# Substitutions in a minibinder against a lipocalin-like protein

The target is a lipocalin-like domain-containing protein from Bacteroidota.

Target sequence: MIRQIQFILLSISFFAITSCADSGPYEDENLDPDLIGEWQEQTTDDRREVITFDSEGRSAFFYLNVVTGVIEGQYQPMEWYTINNYLHQISQSAGVFVSEYDVTDSILTLDSGTPIAFIKQ

Starting binder: SLVEEFEIKVNGQWLEVEIWYDEGNRQFLVTAYEYTPDGEREILAFIRLPAKGENDEVDIEEVERLIRRYLKA

All structures and binding changes here are computed predictions, not laboratory measurements.

## R26→G, F46→I and Y70→R

Should R26→G, F46→I and Y70→R be made, recognition of the target is predicted to deteriorate sharply. In the starting design, our reference until a mutant improves on it, R26 rests on target G113, F46 pairs its backbone with target V96, and Y70 covers target I90, G95 and V96. Arginine probably suits that nonpolar patch poorly, but the mutant cannot be placed reliably, so blame is uncertain.

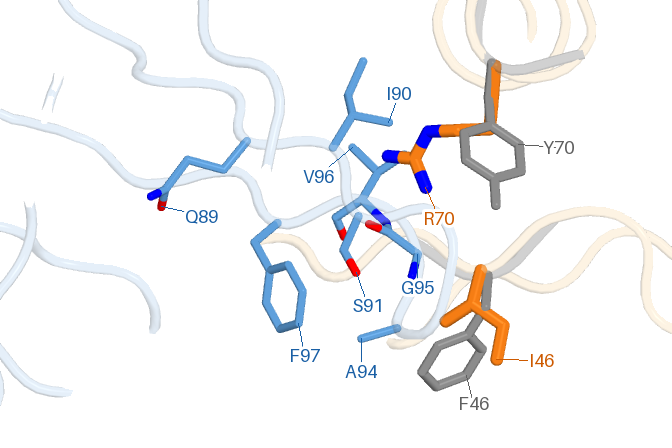
Y70→R and F46→I overlaid on the reference near target I90, G95 and V96, with old side chains gray, new ones orange and target residues blue. Here and below, any dashes link polar atoms that lie close in one sampled model; only those that persist from model to model count as bonds in the text.

## Q27→L, R48→Y and Y70→D

With Q27→L, R48→Y and Y70→D, predicted binding suffers badly. No convincing complex forms. Leucine cannot make Q27's side-chain hydrogen bonds to target S112, and aspartate would bring charge to target I90 and V96, though neither effect is isolated.

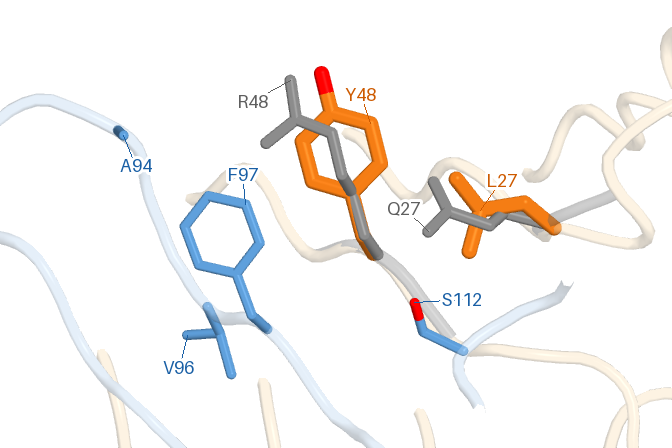
R48→Y and Q27→L overlaid on the reference near target F97 and S112.

## R48→I and R69→H

What happens to modelled binding with R48→I and R69→H is that it drops steeply. R48 lies against target F97, while R69 forms salt bridges with target E29 and E79. Histidine, shorter and mostly neutral, probably cannot span those carboxylates, but there is no trustworthy complex to inspect.

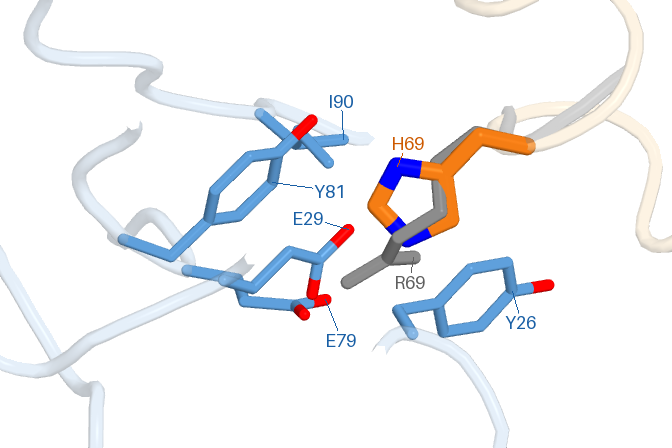
R69→H overlaid on the reference near target E29 and E79.

## N25→Y and R69→F

Modelling suggests that, upon N25→Y and R69→F, the binder loses much of its affinity. Its placement is again unresolved. N25 only grazes target S112 and G113, so I suspect the removal of R69's charge matters more.

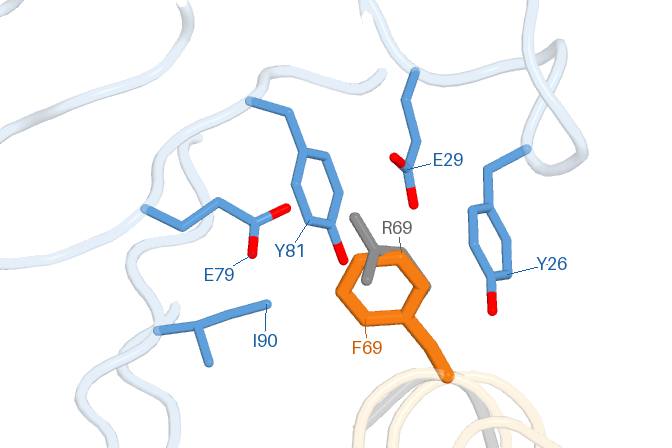
R69→F overlaid on the reference near target Y26, E29 and E79.

## R48→Y and R65→Y

Should R48→Y and R65→Y be made, recognition is expected to improve, and this mutant becomes the reference. On strand 4, Y48 gives up a hydrogen bond to target A94 but keeps the backbone pairing with target V96 and V98 and the contact with F97. On the helix, R65 only brushes target I83 and H88, whereas Y65 meets target Y26 and hydrogen-bonds to E29.

The binder also resettles, bringing P50 against target Y86 and costing Q27 a hydrogen bond. Y65 looks the likelier contributor, although the substitutions are not separated. Tyrosine at 48, part of an earlier losing combination, is evidently tolerated here.

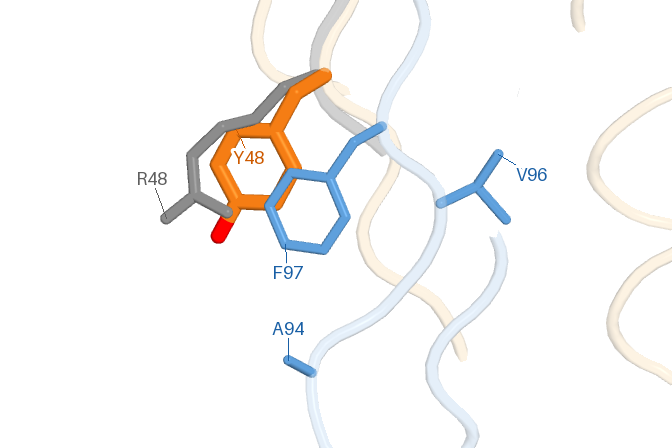
R48→Y near target A94, V96 and F97, with the old binder overlaid on the new complex.

## N25→K and A45→L

As for N25→K and A45→L, predicted binding improves, and both are carried forward. K25 skims target S112 and G113 just as asparagine does. L45, on strand 4, reaches target G95, where alanine has no stable contact, and that added packing may help. A shift also brings K52 onto target Y86 and takes R26 off target G113.

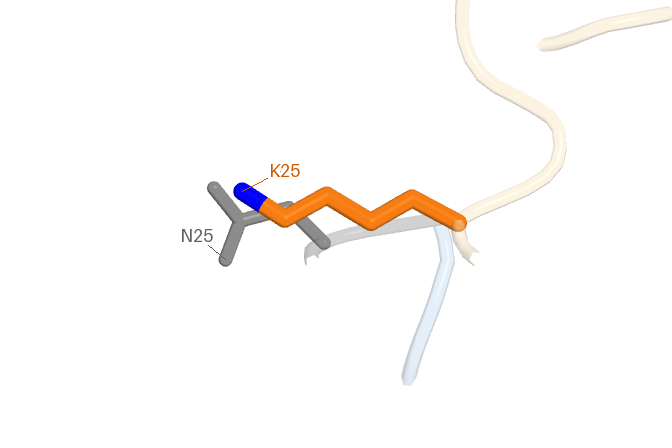
N25→K, with no target residue close enough to draw.

## Y65→F and A73→Y

With Y65→F and A73→Y, computed binding goes down sharply. F65 still touches target Y26, but loses the hydrogen bond to E29 and the packing against P25 and I83. The terminal Y73 finds no lasting partner, and R69 parts from target E79 as the binder moves. Y65's hydroxyl plausibly helps position the helix, though bulk at 73 could also disturb it.

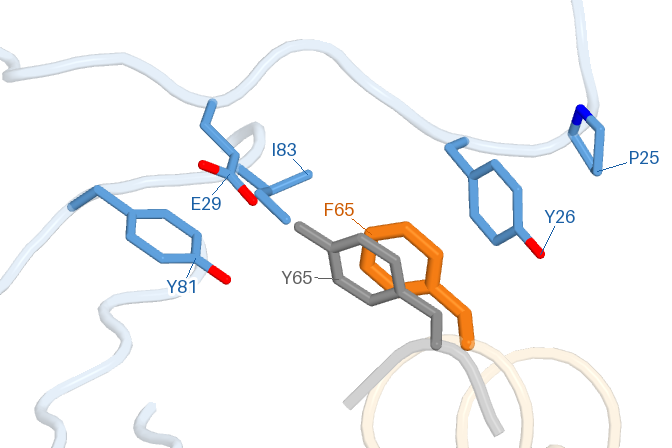
Y65→F among target P25, Y26, E29, Y81 and I83.

## Y48→L and R69→N

Modelling suggests a large loss of affinity upon Y48→L and R69→N, with no dependable binding mode. Leucine removes the ring beside target F97, and asparagine cannot form salt bridges with target E29 and E79. Either could be responsible.

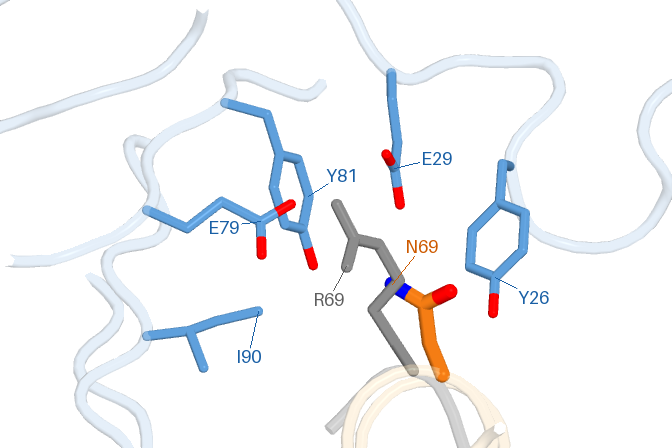
R69→N overlaid on the reference near target E29, E79, Y81 and I90.

## F46→I and K52→L

Should F46→I and K52→L be made, predicted recognition deteriorates. I46 retains the backbone bond to target V96. In the loop, lysine's contact with target Y86 gives way to leucine against target E100, and a hydrocarbon beside a carboxylate may be a poor exchange.

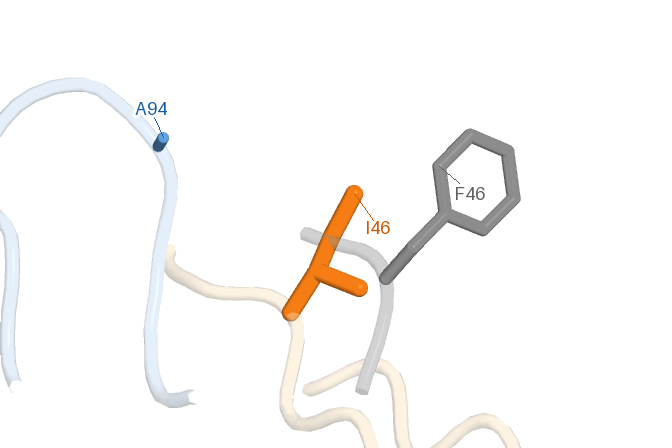
F46→I near target A94.

## E4→D, E16→R and R26→N

On the matter of E4→D, E16→R and R26→N, modelled binding improves, giving a new reference. Positions 4 and 16 make no persistent target contact before or after. On strand 3, N26 regains the contact with target G113 that arginine has lost, and Q27 recovers its hydrogen bond to target S112, while P50 and K52 leave target Y86. The smaller side chain may fit this target loop better, but the other substitutions could act indirectly.

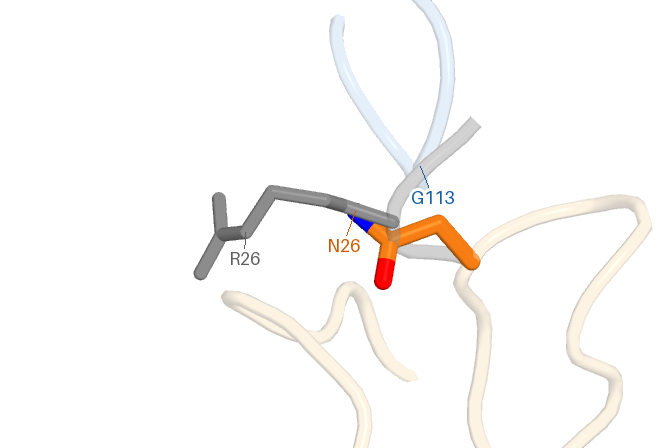
R26→N beside target G113.

## K25→E and Y70→K

What happens with K25→E and Y70→K is that predicted binding falls steeply. Position 25 remains peripheral. K70 still lies on target I90 and V96 but loses tyrosine's packing and hydrogen bond with target Q92, and Y65 slips off target I83. Lysine's methylenes seem to replace the ring only in part.

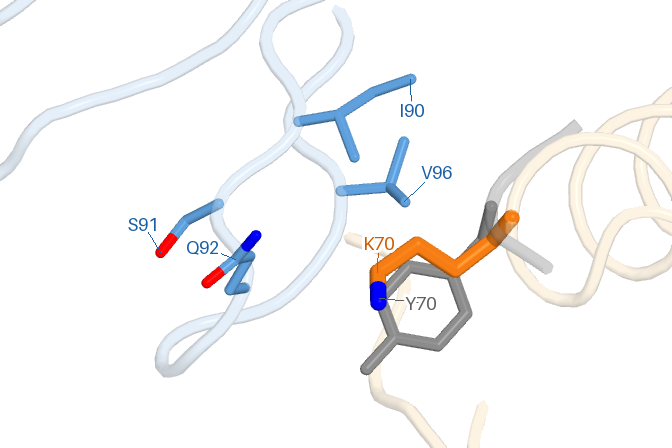
Y70→K beside target I90, Q92 and V96.

## L49→R and Y65→L

Upon L49→R and Y65→L, modelling suggests much weaker affinity, and the binder has no credible placement. Arginine would put charge where L49 meets target V98, and leucine cannot reproduce Y65's hydrogen bonds to target E29 and Y81. Both are plausible costs.

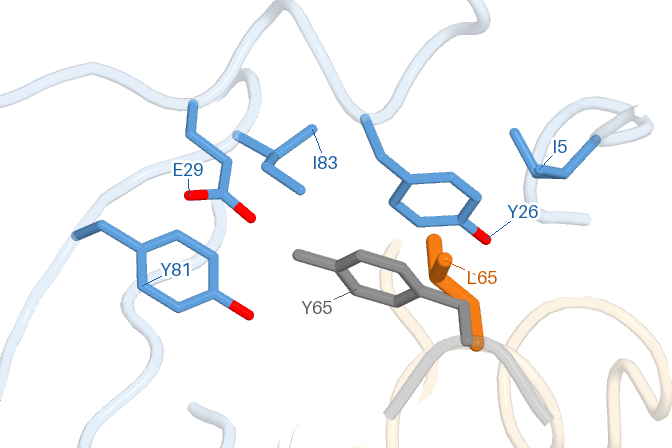
Y65→L overlaid on the reference near target Y26, E29, Y81 and I83.

## D59→E and Y65→A

Should D59→E and Y65→A be made, recognition is expected to deteriorate greatly. Loop position 59 stays off the interface, while A65 loses all of tyrosine's contacts and R69 lifts from target Y81 and I90. With so conservative a companion substitution, the missing ring is the likely cause.

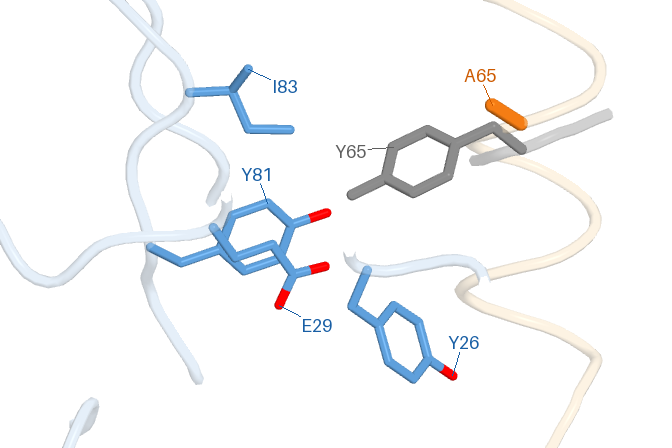
Y65→A near target Y26, E29, Y81 and I83.

## L45→F and D59→P

With L45→F and D59→P, computed binding suffers. In this reference L45 only grazes target V96, and F45 merely brushes target G95. P59 makes no stable contact, and A73 leaves target I90. Proline might strain its loop, but the contacts offer no clear explanation.

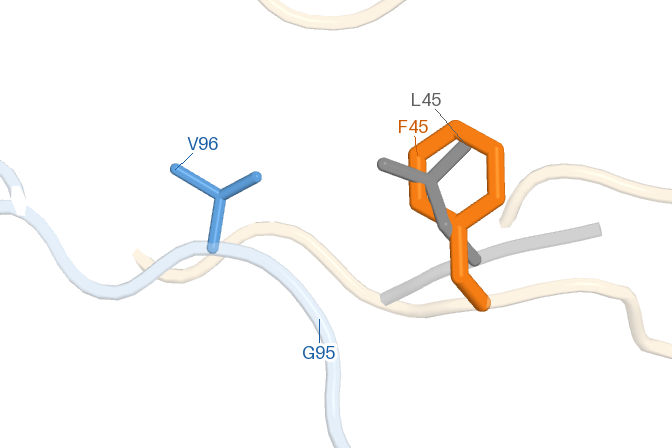
L45→F near target G95 and V96.

## L66→K and R68→K

Predicted binding goes down markedly with L66→K and R68→K. L66 sits loosely beside target Y81, H88 and V96, and K66 gains a hydrogen bond to that histidine, while position 68 stays unengaged. However, Y65 loses contacts with target Y81 and I83, and Q27 a bond to target S112. Partly burying a charge may cost more than the new bond returns.

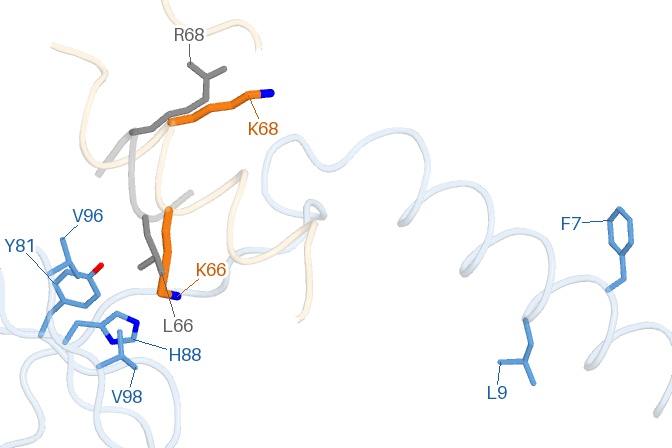
L66→K and R68→K with target Y81, H88, V96 and V98.

## N11→K and F46→K

Modelling suggests that, upon N11→K and F46→K, the binder loses a great deal of affinity. Loop position 11 remains off the interface and K46 keeps its backbone bond to target V96, yet the binder shifts, and Y65 and Q27 lose the same contacts as in the previous mutant. Phenylalanine may support the strand's seating, but the local contacts do not explain the loss.

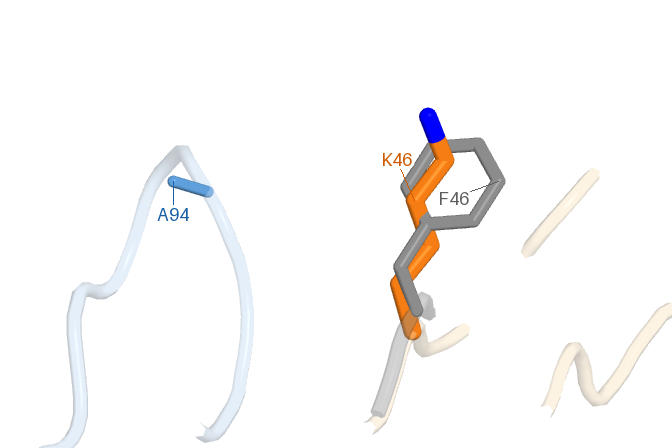
F46→K near target A94, with the old binder overlaid on the new complex.

## The resulting design

The best design carries E4→D, E16→R, N25→K, R26→N, A45→L, R48→Y and R65→Y, and is predicted to bind far better than the start, with a confidently modelled interface.

Final sequence: SLVDEFEIKVNGQWLRVEIWYDEGKNQFLVTAYEYTPDGEREILLFIYLPAKGENDEVDIEEVEYLIRRYLKA

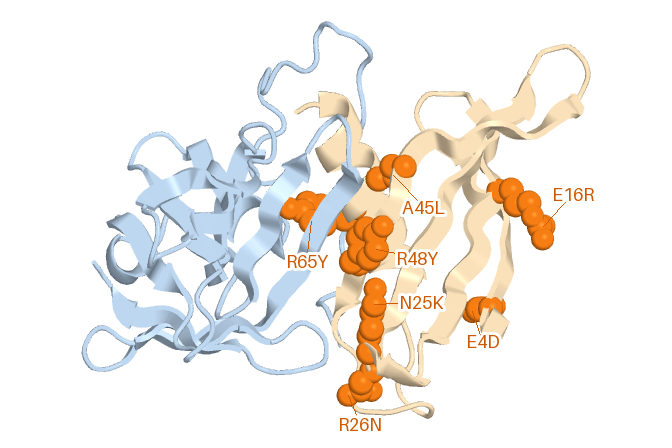
The final complex, with the target pale blue, the binder pale orange and side chains that differ from the start as orange spheres.

## What the predictions favor

The predictions favor a binder strand whose positions 46 and 48 pair backbones with target V96 and V98. Nonpolar I47, L49 and P50 cover those valines, and tyrosine or arginine at 48 lies on target F97. Alongside, the amides N26 and Q27 meet target G113 and S112.

On the helix, they favor tyrosine at 65, with its ring on target Y26, Y81 and I83 and its hydroxyl reaching E29; arginine at 69 for target E29 and E79; and tyrosine at 70 over target I90, Q92 and V96.

They argue against replacing those helix residues or F46, and against positive charge at 49 or 66. Because every mutant combines substitutions, each of these preferences remains an inference.